One arginine stood out on the target, a DUF2493 domain-containing protein from Planctomycetales. It sat in a loop, and in the starting model both chains of our antibody Fv gathered around it.

Target sequence: MKVLVCGSRGWTRKDLIFDQLQLLEGEVIVIHGAARGADTHAGEVAEELNFDVFACPADWKRYGRAAGIIRNRQMLDDYQPELVLAFVRNWGRSPGSRHTVDLALQRGLDVRVFDEAGPLEVEL

Starting Fv: VH: EVQLQQSGAELVRAGSSVKMSCKASGYTFTDYLMNWVKQRPGQGLEWIGYINADNGDTKYNEKFKGKTTLTVDKSSSTAYMQLRSLTSEDSAVYFCAREPPDENEFFFDYWGQGTTLTVSS VL: DISMTQGTSSLSARLGDRVTISCRASQDVEKFLNWYQQKPDGTVSLLIYYSDVLESGVPSRFSGSGSGTDYSLTISTLEQEDIATYFCQQGFSDVLTFGGGTKLEIK

Here is the predicted structure of the unmutated complex.
Amino acid sequence: MKVLVCGSRGWTRKDLIFDQLQLLEGEVIVIHGAARGADTHAGEVAEELNFDVFACPADWKRYGRAAGIIRNRQMLDDYQPELVLAFVRNWGRSPGSRHTVDLALQRGLDVRVFDEAGPLEVEL
Amino acid sequence: EVQLQQSGAELVRAGSSVKMSCKASGYTFTDYLMNWVKQRPGQGLEWIGYINADNGDTKYNEKFKGKTTLTVDKSSSTAYMQLRSLTSEDSAVYFCAREPPDENEFFFDYWGQGTTLTVSS
Amino acid sequence: DISMTQGTSSLSARLGDRVTISCRASQDVEKFLNWYQQKPDGTVSLLIYYSDVLESGVPSRFSGSGSGTDYSLTISTLEQEDIATYFCQQGFSDVLTFGGGTKLEIK
């Protein structure tokens, strides 16, 4: 099972990421964008759970400021995850996570969004 | 308080060069990108390029390559833009503008007051 | 380059009116669309980023909306200090481009 994790740079609740990742069964691969916060914590939690990890840093040298936007699309297109998990401190002020979730919903993927208080309902 | 203080108005002859400055205060200069934007009278805004204040890496709008050189002086928290081979088309107001370093934030959150350049023949 | 078209170059309205300024991109910019205000003295400030996120310190009478190629900036109740030129800007491509601006005047 391939799961993409995204979210806020200020996300600190590794325990909430752990709670979601530990529920996954079988051989799990965690994909993340290598940013601070949710991405880095997802990688750490995946290692603790003995899951494989693919870190996908943005290529600033090649794409400049568009690098993050391009990387988010590439994660979906190249890895084709079955599940997207987003961990955001403030959904309304999280452009990168909102963009990744929008792309995933357009692809008909299973998407789950959380803030520090729990699951959020999001629509395309 | 974040401030970007730009150098004063310039009146220069066609064919010469000019170097204008943008002094930053109220934040950690090396944590942000510095962009430059051109505004001709009665016209819109054109993005010129940016410089990474930490490592000096630059990106230019292709239209301004060869015309423009961006540099920084970290010790004075100052960004510079040099324009060369000036023509009347270079007469404009030039802004410096700060860009947050977050790969998910794609805007200019603080702007300098602008430097007016007038190129005479 | 992605071209940005603002529906009018100037707009007149009365104090207290609801004002909407439009912006169209030549391709889908996926909500990476920002709004700037330039006051008559030349001062430029950020109002809105990512189509609808209000920058800190910006009055709540300002709002943004849109997706795809079509975006708008709304001032719910026009005030004297809102006399300015408003620019949209796409942050989707590596080469940033601005709309031509909409100058807002009070009748």

All structures and binding effects here were computed, and none was measured. Numbering runs sequentially along each chain: H: marks the heavy chain, L: the light, and unprefixed residues are the target's.

That arginine was R65, which formed a salt bridge with H:E99 amid aromatic side chains. Around it lay more arginines, R9, R71, R73, R93 and R98, and packing surfaces at W60, I69, P95 and H99. Each variant was built on the best design so far, the incumbent.

## Variant 1

H:E103D, compared with the starting design, was predicted to reduce affinity sharply. In CDR-H3, the glutamate had packed against W60 and formed a salt bridge with R71. The aspartate did neither and lay against S94. The charge was unchanged, so in this setting the shorter reach probably mattered.

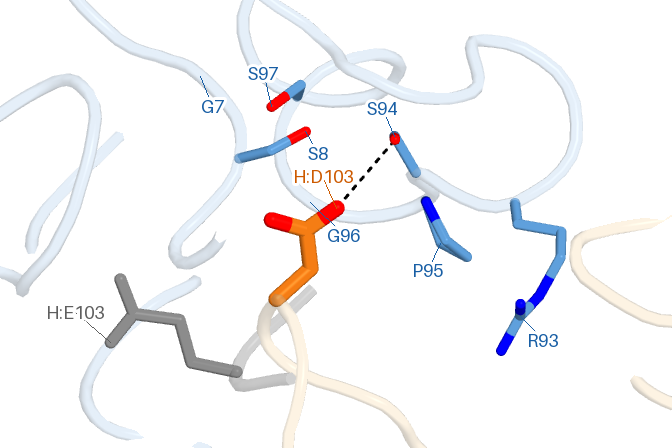
H:E103D near S94, P95 and G96, with the old binder laid onto the new pose, the old side chain gray, the new one orange and target residues blue. Here and below, any dashes link polar atoms that lie close in one sampled model; the text follows the consensus of the predictions, so the two can differ.

## Variant 2

Given H:N52R, the binder was expected to bind more readily. The CDR-H2 asparagine had made no steady contact, whereas arginine reached W60, plausibly because a long, flat-tipped side chain suits an indole ring. H:Y50 also gained W60, H:F106 gained A66, and H:N104 hydrogen-bonded to the I69 backbone. This became the incumbent.

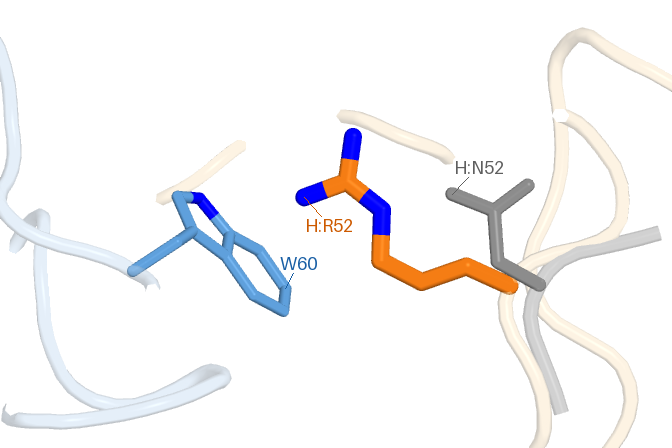
H:N52R beside W60.

## Variant 3

With L:F32S applied, predicted binding was greatly reduced. The CDR-L1 phenylalanine had packed against I69 and H99, and with serine the complex could not be modelled reliably. A small polar side chain presumably left that helical surface uncovered. We kept the incumbent.

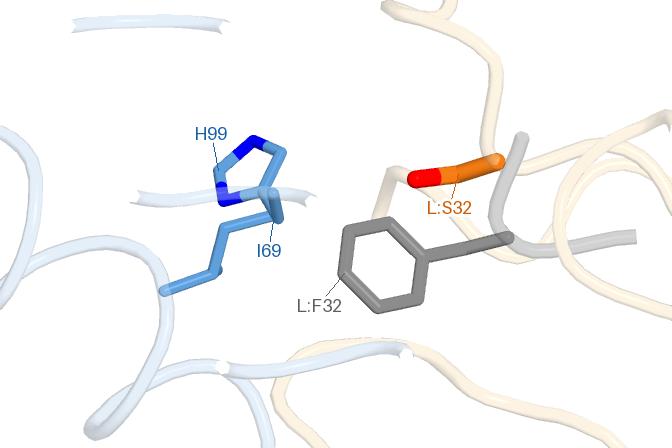
L:F32S with I69 and H99.

## Variant 4

With H:N35W + H:E105W + L:F32L, the modelled hold on the target loosened greatly. Leucine still met I69 and H99, and H:W105 added R93 to the glutamate's contact with P95. But in CDR-H1, H:W35 only grazed R65, to which asparagine had hydrogen-bonded, and H:W47 lost R65 too. Crowding around that arginine was one possible cause, though no substitution was tested alone.

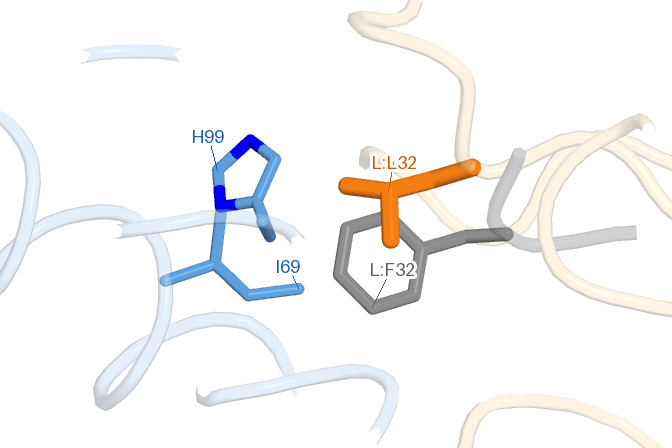
L:F32L with I69 and H99.

## Variant 5

H:Y50W + L:E30F + L:L54T was predicted to reduce affinity steeply, and no trustworthy pose emerged. Previously, H:Y50 had packed on W60 and R65, L:E30 had bridged to R73 and hydrogen-bonded to H99, and the L:L54 backbone had bonded to R93. Phenylalanine could not replace the glutamate's polar interactions, but the damage could have come from any of these changes.

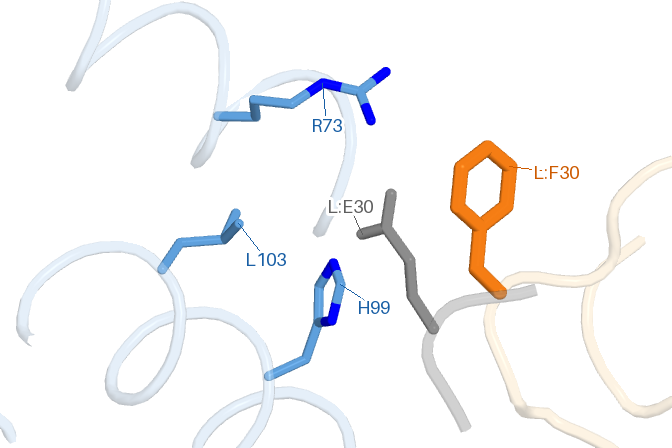
L:E30F near R73, H99 and L103.

## Variant 6

Carrying H:N104D + L:E55Q + L:F92V, the binder was computed to bind more readily. H:D104 stayed against G96 but lacked asparagine's hydrogen bond to the I69 backbone. In CDR-L3, valine packed on I69 as phenylalanine had, and L:55 made no steady contact either way. These contacts did not explain the gain. All three substitutions went forward in the new incumbent.

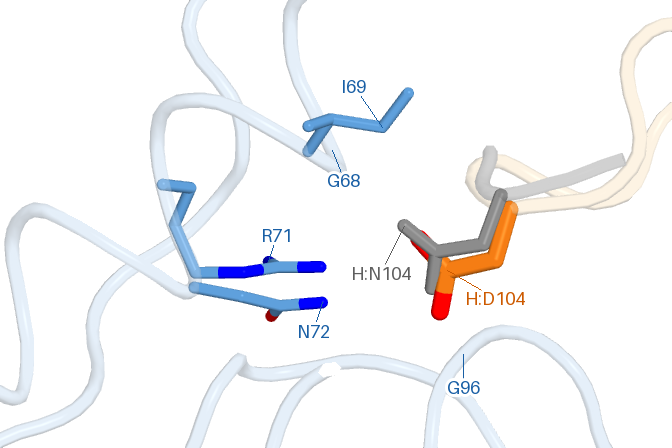
H:N104D near I69, R71 and G96.

## Variant 7

With H:R52T + L:S93F + L:D94N applied, modelled binding was reduced. L:D94 had packed on G64 and R65 and hydrogen-bonded with R65, while asparagine made no steady contact. Threonine lost the arginine's by now slight touch on W60, and H:L33 and H:Y50 left that ring too. L:F93 gained packing on A66, apparently too little to compensate.

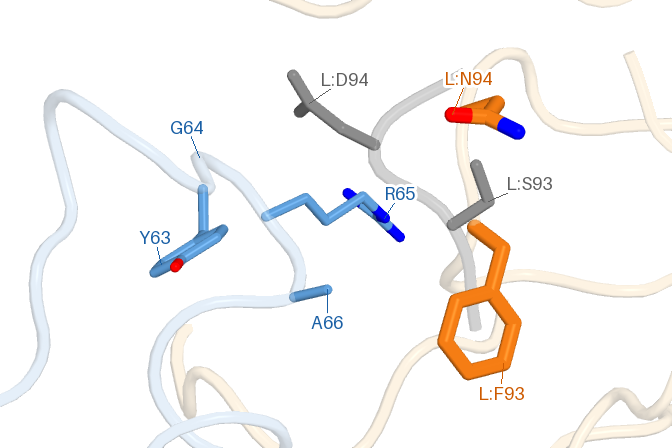
L:D94N and L:S93F beside G64, R65 and A66.

## Variant 8

With H:E99I + H:F106W + L:L96P, the predicted grip loosened markedly. All three positions had lined the pocket for R65. Isoleucine still touched it but could not form the salt bridge, tryptophan kept R65 but lost I69, and proline made no steady contact. Enclosing an arginine without its counter-charge was a likely cost, although it was not isolated.

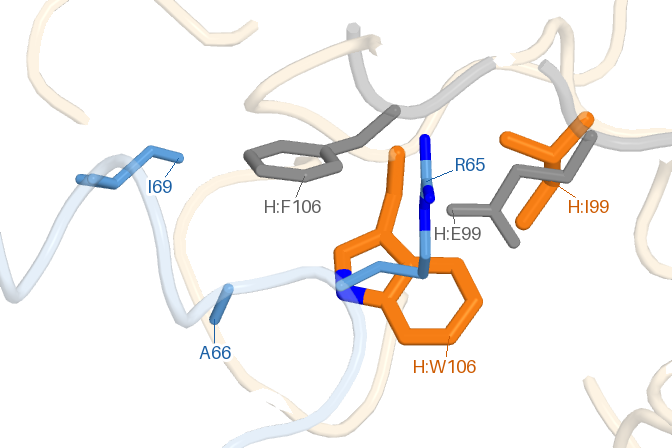
H:F106W and H:E99I with R65, A66 and I69.

## Variant 9

H:F108I + L:V92Y + L:V95P, set against the incumbent, was predicted to reduce affinity greatly. Tyrosine packed on I69 as valine had, and neither H:108 nor L:95 had steady target contacts before or after. Elsewhere, L:D94 gained a salt bridge to R65, while H:L33 and H:Y50 lost W60. The effect may have been indirect, through loop shape.

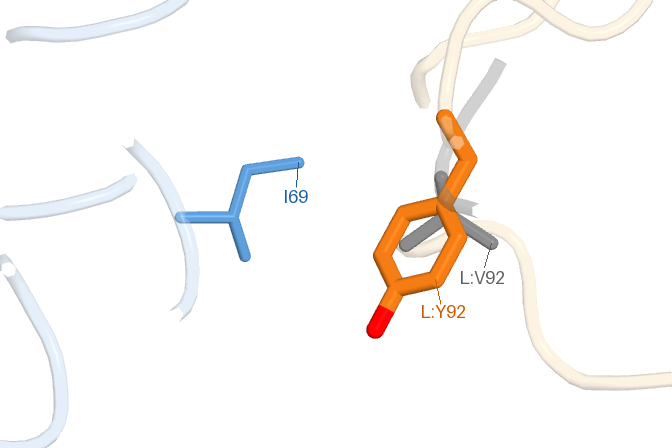
L:V92Y beside I69.

## Variant 10

Given H:R52N + H:E103D + L:V95L, the binder was expected to bind far less readily. This time H:D103 kept the R71 salt bridge and added packing on G68, while L:95 still made no steady contact. Restoring asparagine at H:52 removed a light touch on W60, and H:Y50 lost the ring as well, a possible source of the decline.

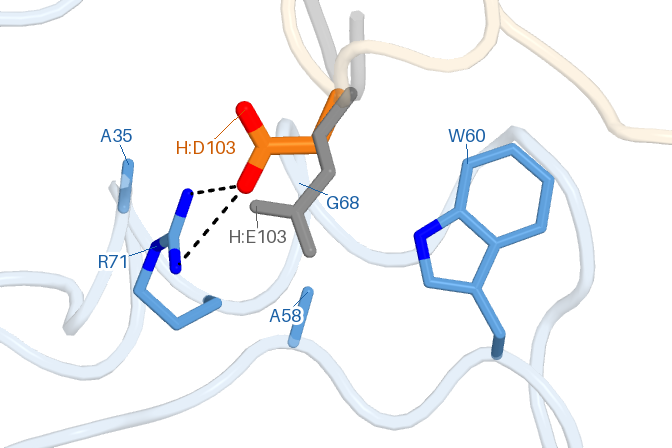
H:E103D near W60, G68 and R71.

## Variant 11

With H:E103D applied alone, predicted binding was about maintained. The aspartate retained the R71 salt bridge, added one to R9 and packed on G68. The same substitution had been costly in variant 1, so its effect evidently depended on the surrounding residues. It also suggested that variant 10 had suffered from its other changes, or their combination. The incumbent stayed.

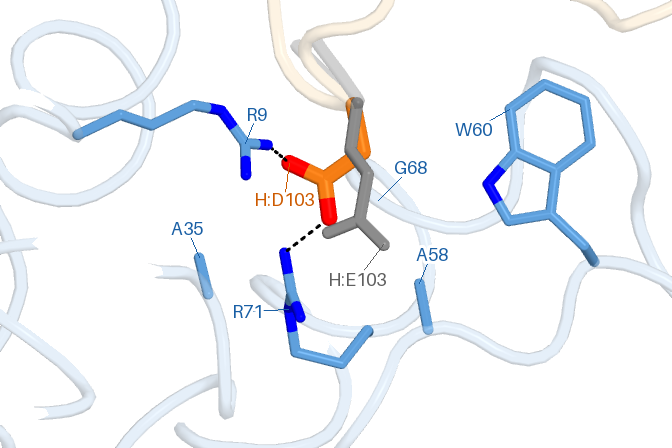
H:E103D with R9, G68 and R71.

## Variant 12

With H:E99S + L:F32K + L:D94R, the computed hold weakened drastically, leaving no dependable pose. H:E99 and L:D94 had both engaged R65, and L:F32 had covered I69 and H99. Removing two acids and adding two bases probably suited this arginine-rich site poorly, though the individual costs were unknown.

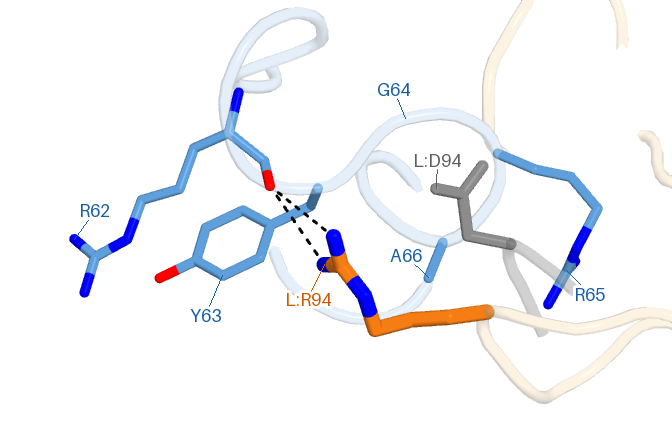
L:D94R near G64, R65 and A66.

## Variant 13

H:Y50W + H:E103T + H:D104P was predicted to reduce affinity severely. Tryptophan preserved the packing on W60 and R65, and proline still lay against G96. Threonine, however, gave up the R71 salt bridge and merely brushed R9, while H:D102 lost its own bridge to R9. Stripping acids from CDR-H3 seemed a reasonable explanation, though a stiffer loop or the larger ring could have contributed.

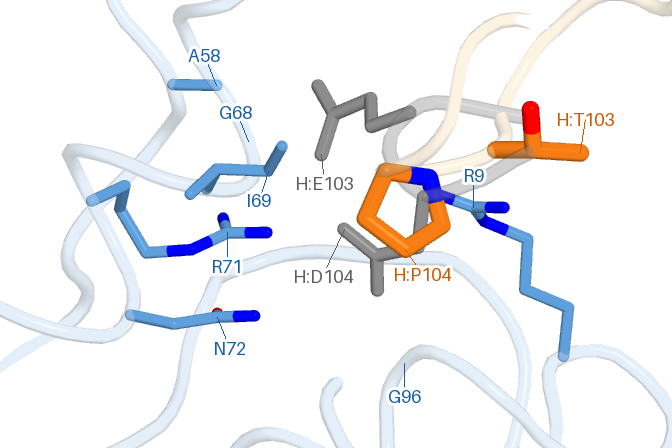
H:D104P and H:E103T near R9, R71 and G96.

## Variant 14

Carrying H:P101M + H:E103D + L:D94S, the binder was expected to bind more readily. In CDR-H3, methionine packed on W60, where proline had made no steady contact. H:D103 traded the R71 salt bridge for packing on G68. L:S94 lost the aspartate's hydrogen bonding and only skimmed Y63, R65 and A66, but H:Y50 now bonded to the R65 backbone.

Fuller coverage of W60 may have outweighed the lost polar contacts, although methionine was never tested alone. This became the incumbent.

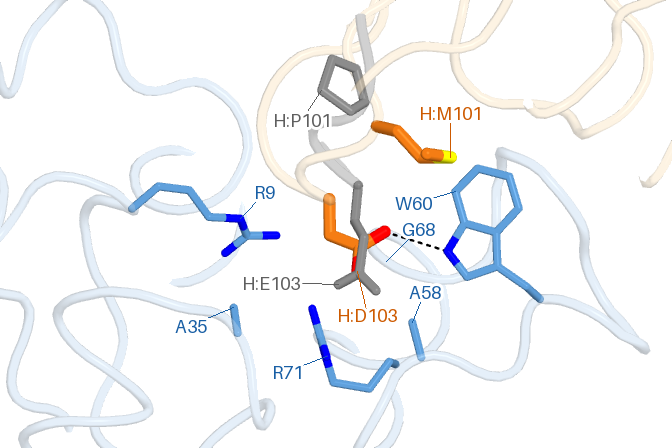
H:E103D and H:P101M near W60, G68 and R71.

## Variant 15

With H:E99D + L:Y49D + L:L54T applied, predicted binding was reduced. H:D99 kept the salt bridge to R65, but H:Y50 lost both R65 and W60. In the light-chain framework, L:Y49 had hydrogen-bonded to R93 and packed on P95, whereas aspartate scarcely reached P95. L:T54 lost the backbone bond to R93. Added negative charge apparently could not make up for lost fit.

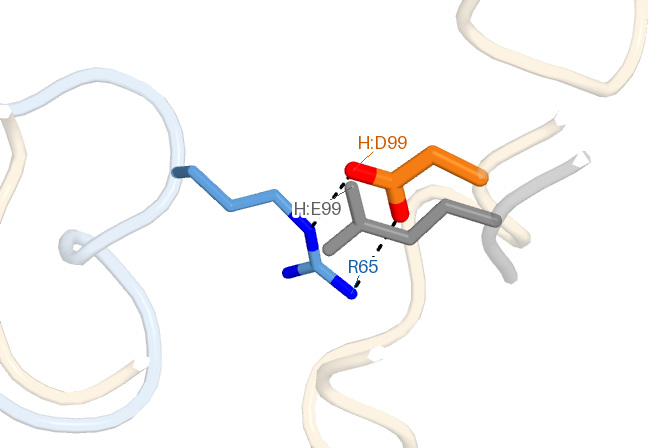
H:E99D beside R65.

## Variant 16

With H:D102R + H:D104L + L:Y50W, the modelled hold loosened greatly. H:R102 put a positive charge beside R9 and lost the backbone hydrogen bond to it. Leucine packed on G68, I69 and G96, but gave up H:D104's bonds to the G96 and S97 backbone. In CDR-L2, tryptophan kept the packing on P95, R98 and H99 without tyrosine's bond to the H99 backbone. Repulsion and lost hydrogen bonds were both plausible causes.

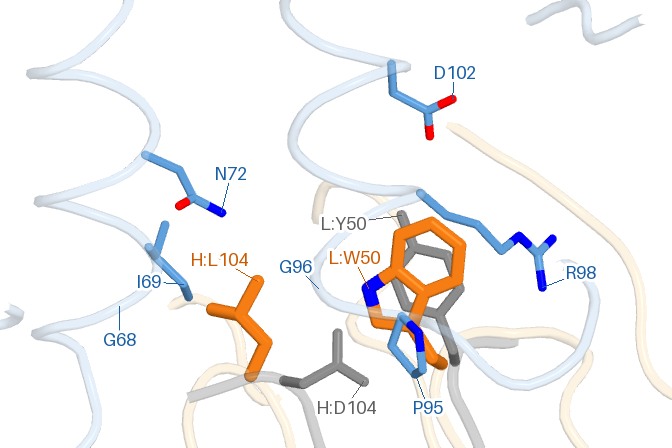
H:D104L and L:Y50W near I69, P95, G96 and R98.

## Variant 17

L:S93Q, compared with the incumbent, was predicted to roughly preserve affinity. This CDR-L3 position hydrogen-bonded to R65 through its own backbone both before and after, which probably explained its tolerance of a longer side chain. We kept serine.

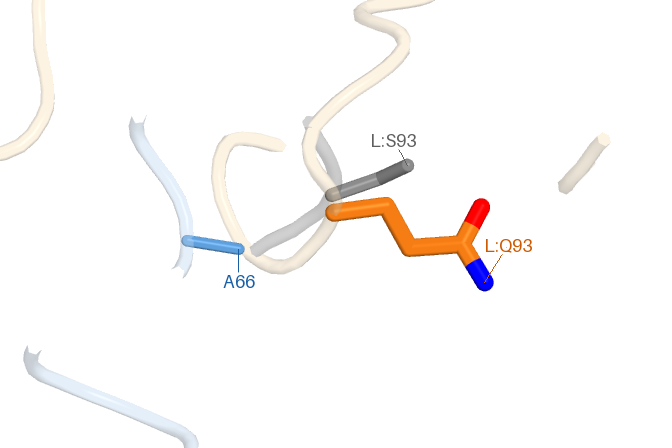
L:S93Q beside A66.

## The final design

The best design overall was variant 14, which carried H:N52R + H:P101M + H:E103D + H:N104D + L:E55Q + L:F92V + L:D94S. Its interface was modelled confidently, and it was predicted to bind far better than the start.

Final Fv: VH: EVQLQQSGAELVRAGSSVKMSCKASGYTFTDYLMNWVKQRPGQGLEWIGYIRADNGDTKYNEKFKGKTTLTVDKSSSTAYMQLRSLTSEDSAVYFCAREPMDDDEFFFDYWGQGTTLTVSS VL: DISMTQGTSSLSARLGDRVTISCRASQDVEKFLNWYQQKPDGTVSLLIYYSDVLQSGVPSRFSGSGSGTDYSLTISTLEQEDIATYFCQQGVSSVLTFGGGTKLEIK

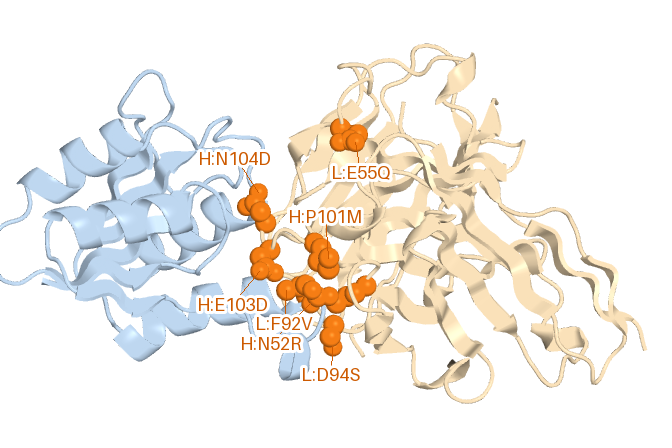
The whole final complex, with the target pale blue, the binder pale orange and side chains that differ from the start as orange spheres.

## What this target wanted

The predictions favored an acid at H:99 for R65, with H:Y50 and L:L96 packed around the arginine and the CDR-L3 backbone bonding to it. They also favored covering W60 with long or hydrophobic side chains, here H:L33, H:Y50, H:R52 and H:M101. Of those, only H:R52 showed its predicted benefit in isolation.

On the helices, the models favored nonpolar packing on I69 from L:F32, L:V92 and H:F106, with L:F32 also covering H99. Tyrosines at L:49 and L:50 combined packing on P95 with hydrogen bonds, while L:E30 and L:D52 paired with R73 and R98. The best design kept acids at H:102 through H:104, with H:D104 bonding to the target backbone. The choice of acid at H:103 depended on context.

The clearest thing to avoid was shrinking L:F32 to serine. On weaker evidence from combined substitutions, the predictions also disfavored crowding the R65 pocket, removing its counter-charge, stripping acids from CDR-H3, and placing positive charges directly against R9 or R65.